Mutations in a nanobody against a NadR/Ttd14 AAA domain-containing protein

The target is the NadR/Ttd14 AAA domain-containing protein of a Chloroflexota bacterium: MKDDDPARASQPEHTPLIAIVGPCASGKTTLASALRDQGYNARAIAQEHSNIRDLWQKFSHADVLVYLDVSLEGTRERRPAGRFDQERLAIQTKRLGHARQHSDLYIHTDHLRREDVLDYVLAYLGDQQAS

Starting nanobody, numbered sequentially rather than by an antibody scheme: QVQLQESGGGLVQAGGSLRLSCAASGTSVSINDMGWYRQAPGKEREFVATIFRIGTLLYADSVKGRFTISRDNAKNTVYLQMNSLKPEDTAVYYCAVDDKAEGGKQYWGQGTQVTVSS

Predicted starting complex, target first:
């Protein structure tokens, strides 16, 4: 009875779990939605709102951790009606420290359009498959 | 201290070619994703190309097929070969790195001017 081993070897590709973290207005929800539209299993994790330093790790066994960063100026451009300031960014940055340290892909989003961020992640994911 | 120094810019006729260089110190081009960006007068800085640490390449649509990013690990240098240049490519070109050893801290070069005449 060996048909299970060959059948498992020929099964469709596993869909990697992509966890996305970053401060408010970093674009993590937009990126998660765009990746899901491409067929990836992607989730934005609210690490920036958690005092659990490794929340991103406890609820998902992420195959890829993407960290999206944004400056205070970038945050204000994206959410001008918000009351986000340097103090709130510093608090969120502290909460994100563990995820930042363990990220597989770190992206400064200030100079990138949403399409550029998606293309950056897709190129990275393609590189991982070729490895 | 991470430093990036661009060179190779200049004036060139449309249809011509230039090769830009970005010499890095204080970090290694082999362990980081390295990028080229450009900024035309009166416009926002925009993405041009990235070479990922393990070799995968990404280009902006506006330069695909005309520009090639590469690196020489021994010289700790990243290149941008720019062919079939157009007046719209006129800009200051910047090299950038998100240094993984510092949690993604971003460093930029001073930029090199590329001017494409008709």
């Amino acid at each position: 009875m060996k048909d299970d081993d060959p059948a498992r070897a020929s099964q469709p590709e596993h869909t990697p779990l992509i966890a996305i973290v970053g401060p408010c207005a970093s674009g993590k929800t937009t990126l998660a939605s765009a990746l899901r539209d491409q067929g990836y299993n992607a989730r934005a994790i609210a690490q920036e709102h958690s005092n659990i330093r490794d929340l991103w790790q406890k609820f998902s066994h992420a195959d890829v951790l993407v960290y999206l960063d944004v400056s205070l100026e970038g945050t204000r451009e994206r959410r001008p009606a918000g009351r986000f300031d340097q103090e709130r960014l510093a608090i969120q940055t502290k909460r994100l420290g563990h995820a930042r340290q363990h990220s597989d892909l770190y992206i400064h989003t200030d100079h990138l359009r949403r399409e550029d961020v998606l293309d950056y992640v897709l190129a990275y994911l393609g590189d991982q498959q070729a490895s | 201290q991470v430093q990036l120094q661009e060179s190779g810019g200049g004036l060139v006729q449309a249809g011509g070619s230039l090769r830009l260089s970005c010499a890095a110190s204080g970090t290694s081009v082999s362990i980081n994703d390295m990028g080229w960006y450009r900024q035309a007068p009166g416009k926002e800085r925009e993405f041009v190309a990235t070479i990922f640490r393990i070799g995968t390449l990404l280009y902006a649509d506006s330069v695909k097929g005309r520009f090639t990013i590469s690196r020489d690990n021994a010289k700790n240098t990243v290149y941008l070969q720019m062919n079939s240049l157009k007046p719209e490519d006129t800009a200051v070109y910047y090299c950038a790195v998100d240094d993984k050893a510092e949690g993604g801290k971003q460093y930029w070069g001073q930029g090199t001017q590329v001017t494409v005449s008709s």

All structures, and all gains, losses and neutral effects, are computed rather than measured.

K100R+G104L, placed in the starting design, shifts predicted binding very favorably. In CDR3, Lys100 only grazes target Asp104 and Leu105, whereas arginine hydrogen-bonds to the backbone of target Ser103. Binder Leu104 trades glycine's backbone hydrogen bond to target His108 for one to target Arg100, and packs against that arginine and target Tyr106. The added packing may outweigh binder Asp98's lost contact with His108. Both mutations are carried forward.

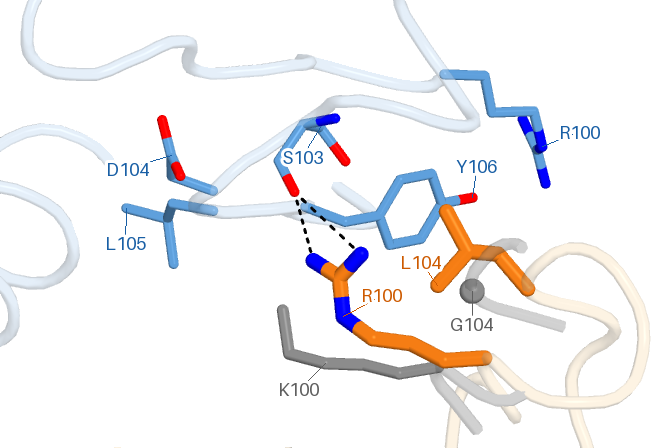
K100R+G104L, with old side chains in gray, new ones in orange, and target residues including Arg100, Ser103 and Tyr106 in blue. Only one of the repeated predictions is pictured each time, with dashes for its possible hydrogen bonds; only those that persist from model to model count as bonds in the text.

Relative to the best design so far, R53P+T56D greatly weakens the predicted association. In CDR2, Arg53 and Thr56 hydrogen-bond to the target backbone at Asp104 and Ala123, respectively. The candidate cannot be placed reliably on the target, possibly because neither proline nor aspartate can donate those bonds.

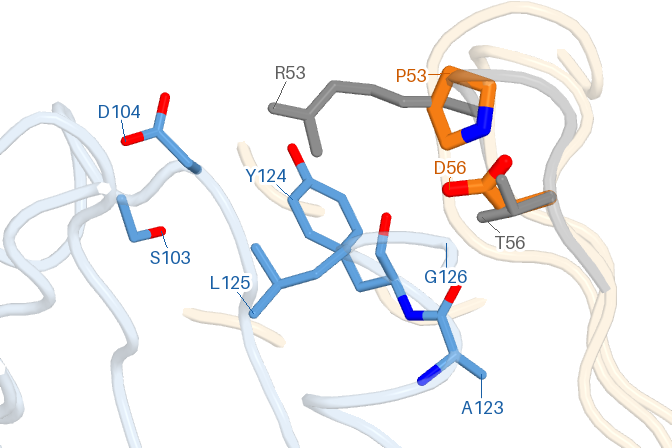
R53P+T56D, laid onto the earlier design's pose, near target Asp104 and Ala123.

Here T50Y+G103Q is examined, and modelled binding is sharply diminished. Beforehand, CDR2 Thr50 packs against and hydrogen-bonds to target Tyr120, and the backbone of CDR3 Gly103 bonds to target Arg100. No dependable complex emerges afterward, so crowding by the larger side chains is only a conjecture.

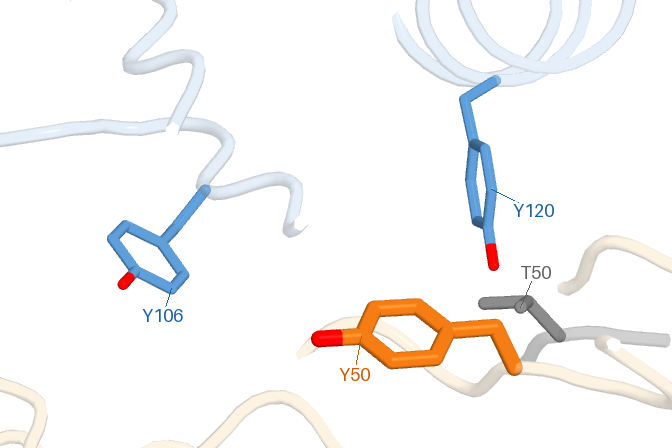
T50Y beside target Tyr106 and Tyr120.

Following T56W+R100S, the complex shows severely impaired predicted binding. The mutations remove the CDR2 threonine and CDR3 arginine that bond to the target backbone at Ala123 and Ser103. The new arrangement is uncertain, but tryptophan may be too bulky, or serine too short to reach.

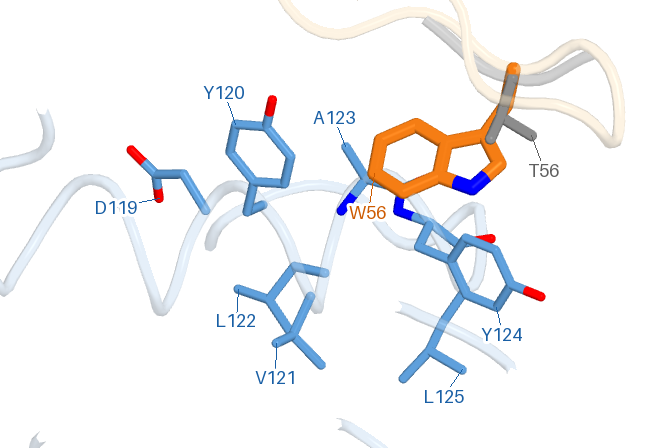
T56W, laid onto the earlier design's pose, beside target residues Asp119 through Leu125.

F52I+T56I, placed in the best design so far, shifts computed binding unfavorably. In CDR2, Phe52 lies across target Leu105, Tyr120, Ala123 and Tyr124, while isoleucine reaches only Tyr120. Binder Ile56 exchanges threonine's hydrogen bond for packing against target Ala123, Tyr124 and Asp127, which apparently does not make up for the losses.

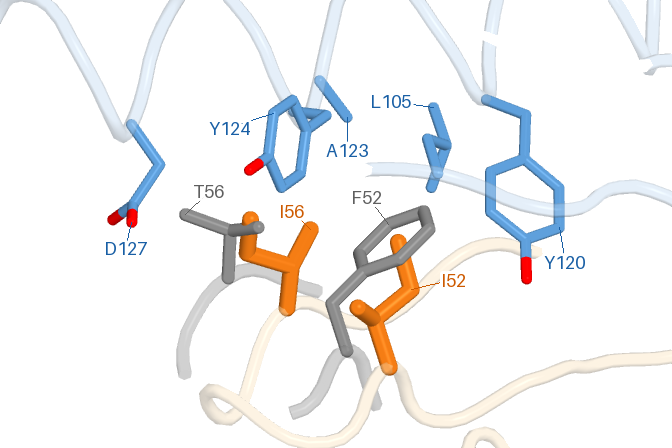
F52I+T56I with target Leu105, Tyr120, Ala123, Tyr124 and Asp127.

Compared with the best design so far, L104M+Q106F greatly weakens the modelled association. In CDR3, Leu104 rests against target Arg100 and Tyr106, and Gln106 just brushes target His108. The candidate yields no trustworthy structure, so contacts cannot show whether the flexible methionine or the bulky phenylalanine is responsible.

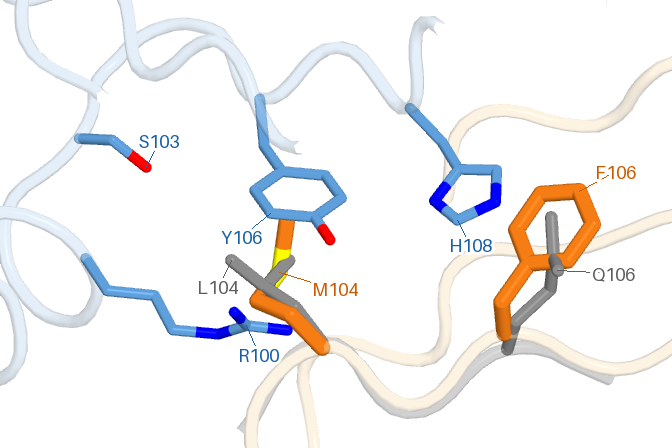
L104M+Q106F with target Arg100, Ser103, Tyr106 and His108.

The next candidate carries L104Y+Q106E, and predicted binding is enhanced. Binder Tyr104 keeps leucine's packing against target Arg100 and Tyr106, and hydrogen-bonds to target Ser103 in place of the backbone bond to Arg100. Where glutamine made only glancing contact, binder Glu106 packs against target His108 and bonds to both it and His111, plausibly because a carboxylate readily accepts hydrogen bonds from histidines. Binder Asp98 also gains a bond to His108, and binder Thr56 one to the backbone of target Tyr124. Both mutations are carried forward.

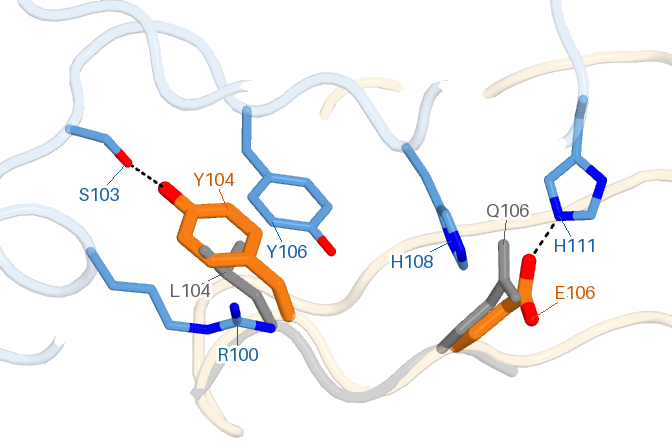
L104Y+Q106E with target Arg100, Ser103, Tyr106, His108 and His111.

Following T56I+G103S, the complex shows impaired computed binding. Binder Ser103 preserves glycine's backbone bond to target Arg100, but binder Ile56 merely rests on target Ala123, giving up bonds to the Ala123 and Tyr124 backbone. Binder Leu58 loses Ala123 and Glu106 loses its bond to target His111, although binder Arg45 now touches that histidine. The missing hydrogen bonds are a likely cost.

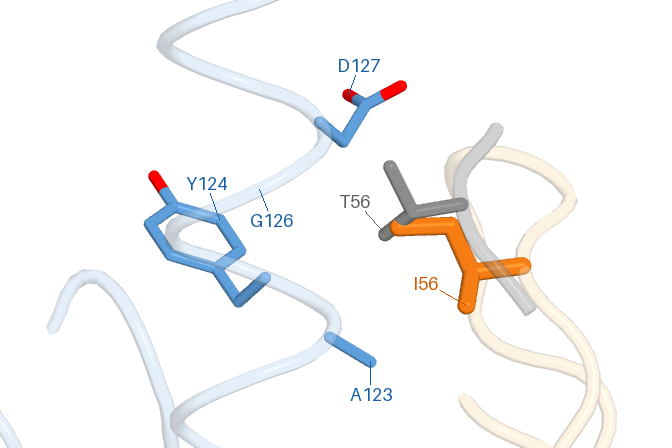
T56I beside target Ala123, Tyr124, Gly126 and Asp127.

F52Y+Y104W, placed in the best design so far, leaves predicted binding about where it was. Binder Tyr52 retains phenylalanine's packing and adds a bond to the backbone of target Tyr120. Binder Trp104 covers target Arg100, Ser103 and Tyr106, bonding to the Arg100 backbone instead of Ser103. Both sites seem to accept another aromatic ring, but neither mutation is kept.

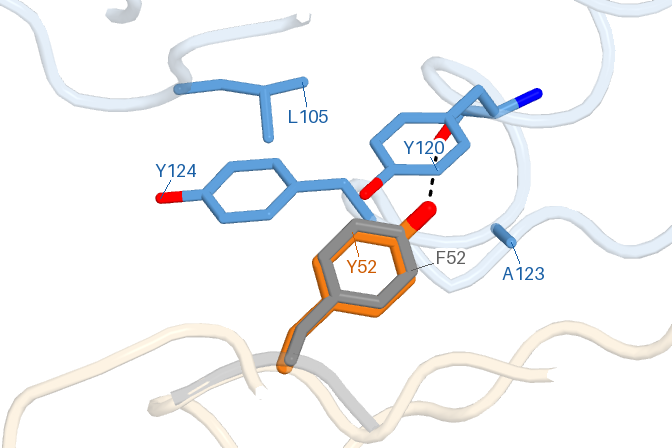
F52Y with target Leu105, Tyr120, Ala123 and Tyr124.

Relative to the best design so far, L57P+E106Q weakens the expected association. CDR2 Leu57 only skims target Ala123, and proline makes no lasting contact. Binder Gln106 still lies against target His108 but bonds to neither histidine. Framework Phe47 moves from target Tyr120 to His111 and Asp116, binder Phe52 and Ile54 lose some packing, and binder Glu44 nears the like-charged target Glu77. Either the lost carboxylate or a backbone constrained by proline could be responsible.

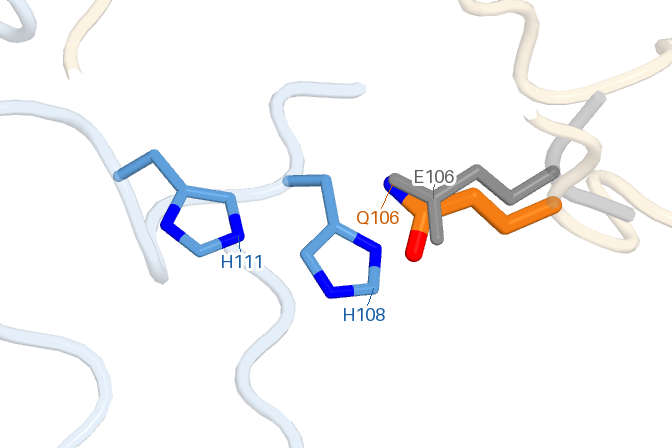
E106Q beside target His108 and His111.

Here D33G+T50I is examined, and computed binding is greatly diminished. CDR1 Asp33 lightly contacts target Leu105 and Tyr106, and binder Thr50 bonds to target Tyr120; neither replacement holds a contact. Binder Phe52 also comes away from target Ala123 and Tyr124, and Thr56 loses its bond to Ala123, suggesting that CDR2 loosens from this helix.

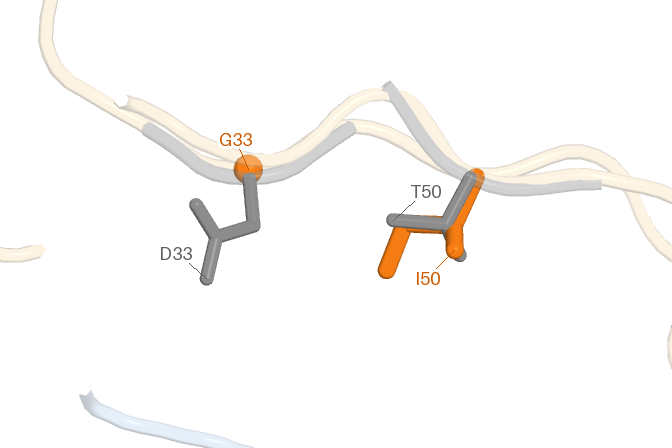
D33G+T50I, with the old binder laid onto the new pose and no target residue near enough to draw.

Following F52S+Y104H, the complex shows essentially unchanged predicted binding. Binder His104 keeps tyrosine's contacts and adds a bond to the backbone of target Arg100, while binder Ser52 retains only target Tyr120. Binder Phe47 and Thr50 lose their packing and hydrogen bond, respectively, with Tyr120, but binder Asp33 now bonds to it. Binder Thr56 swaps its bond to target Ala123 for packing there and on Tyr120. These gains may offset the missing phenyl ring. The candidate is not carried forward.

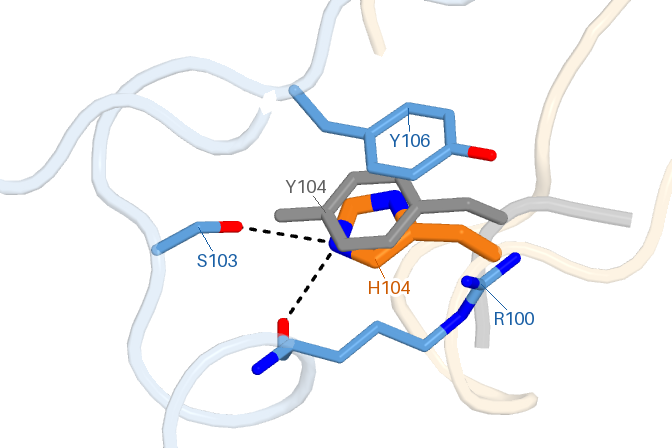
Y104H with target Arg100, Ser103 and Tyr106.

R53S+E106R, placed in the best design so far, shifts modelled binding very unfavorably. Binder Ser53 lacks arginine's bond to the backbone of target Asp104, and binder Arg106 touches target His108 without bonding to either histidine. The nanobody changes position, and its Phe47 and Phe52 lose packing, although Thr56 gains some. Serine may be too short, and arginine a poor partner for histidines that bonded to an acid.

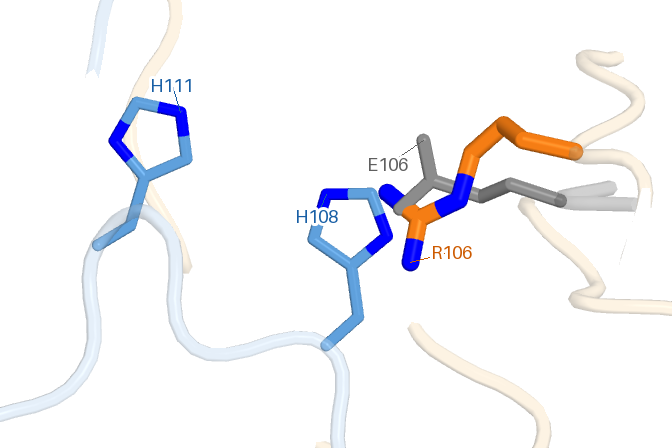
E106R beside target His108 and His111.

Against the best design so far, Y104G+E106Q greatly weakens the predicted association. Binder Gly104 offers only a backbone bond to target Tyr106 in place of the ring's contacts, and binder Gln106 forfeits the histidine bonds. Binder Arg53 and Thr56 also lose their bonds to the target backbone. The drop exceeds that with L57P+E106Q, which suggests, without isolating it, a contribution from the ring.

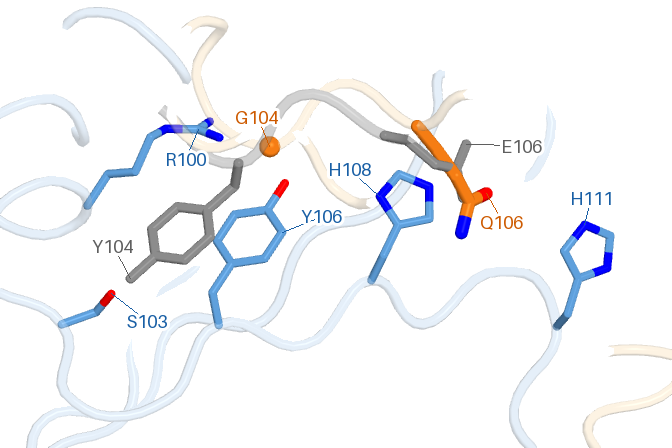
Y104G+E106Q with target Arg100, Ser103, Tyr106, His108 and His111.

Here R53K+D98G is examined, and expected binding is sharply diminished. Beforehand, binder Arg53 bonds to the backbone of target Asp104, while CDR3 Asp98 lies against target Tyr106 and bonds to His108. The candidate has no reliable placement. Lysine may preserve the charge without arginine's bonding geometry, or glycine may cost CDR3 both contacts and rigidity.

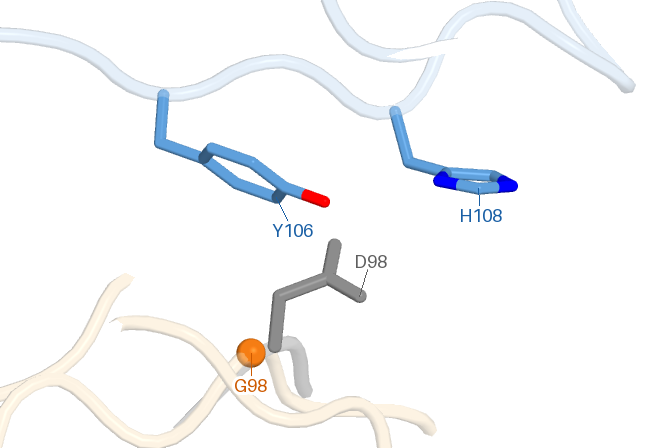
D98G beside target Tyr106 and His108.

The best design overall carries K100R+G104Y+Q106E and is predicted to bind far better than the start, with moderate confidence in its modelled interface: QVQLQESGGGLVQAGGSLRLSCAASGTSVSINDMGWYRQAPGKEREFVATIFRIGTLLYADSVKGRFTISRDNAKNTVYLQMNSLKPEDTAVYYCAVDDRAEGYKEYWGQGTQVTVSS

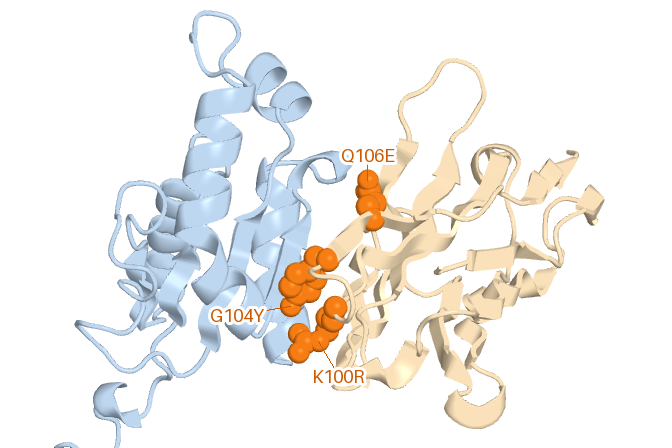
The whole final complex, with the target in pale blue, the binder in pale orange and the side chains of K100R+G104Y+Q106E as orange spheres.

The predictions favor a binder that engages the target from Arg100 to His111 with CDR3 and covers the helix around Tyr120 with CDR2, though single-residue preferences are inferred from paired mutations. In CDR3, they favor an aromatic, hydrogen-bonding side chain at position 104 (tyrosine, with tryptophan or histidine apparently tolerated) against target Arg100, Ser103 and Tyr106. They also favor the binder's acidic Glu106 and Asp98 facing the target histidines. Binder Arg100 belongs to a favorable pair but has no steady contact in the final model.

In CDR2, the predictions favor small hydroxyl-bearing threonines at 50 and 56 and a long hydrogen-bond donor, arginine, at 53. Binder Phe52, Ile54 and Leu58 supply nonpolar packing on the helix, although the ring at 52 appears dispensable alongside His104. Framework Tyr37, Phe47 and Trp108 add aromatic cover for target His111 and Leu112. The changes to avoid, on these predictions, are glycine at binder positions 98 or 104, a neutral or basic residue at 106, replacement of Arg53, larger side chains at 50, and bulky, nonpolar or acidic ones at 56.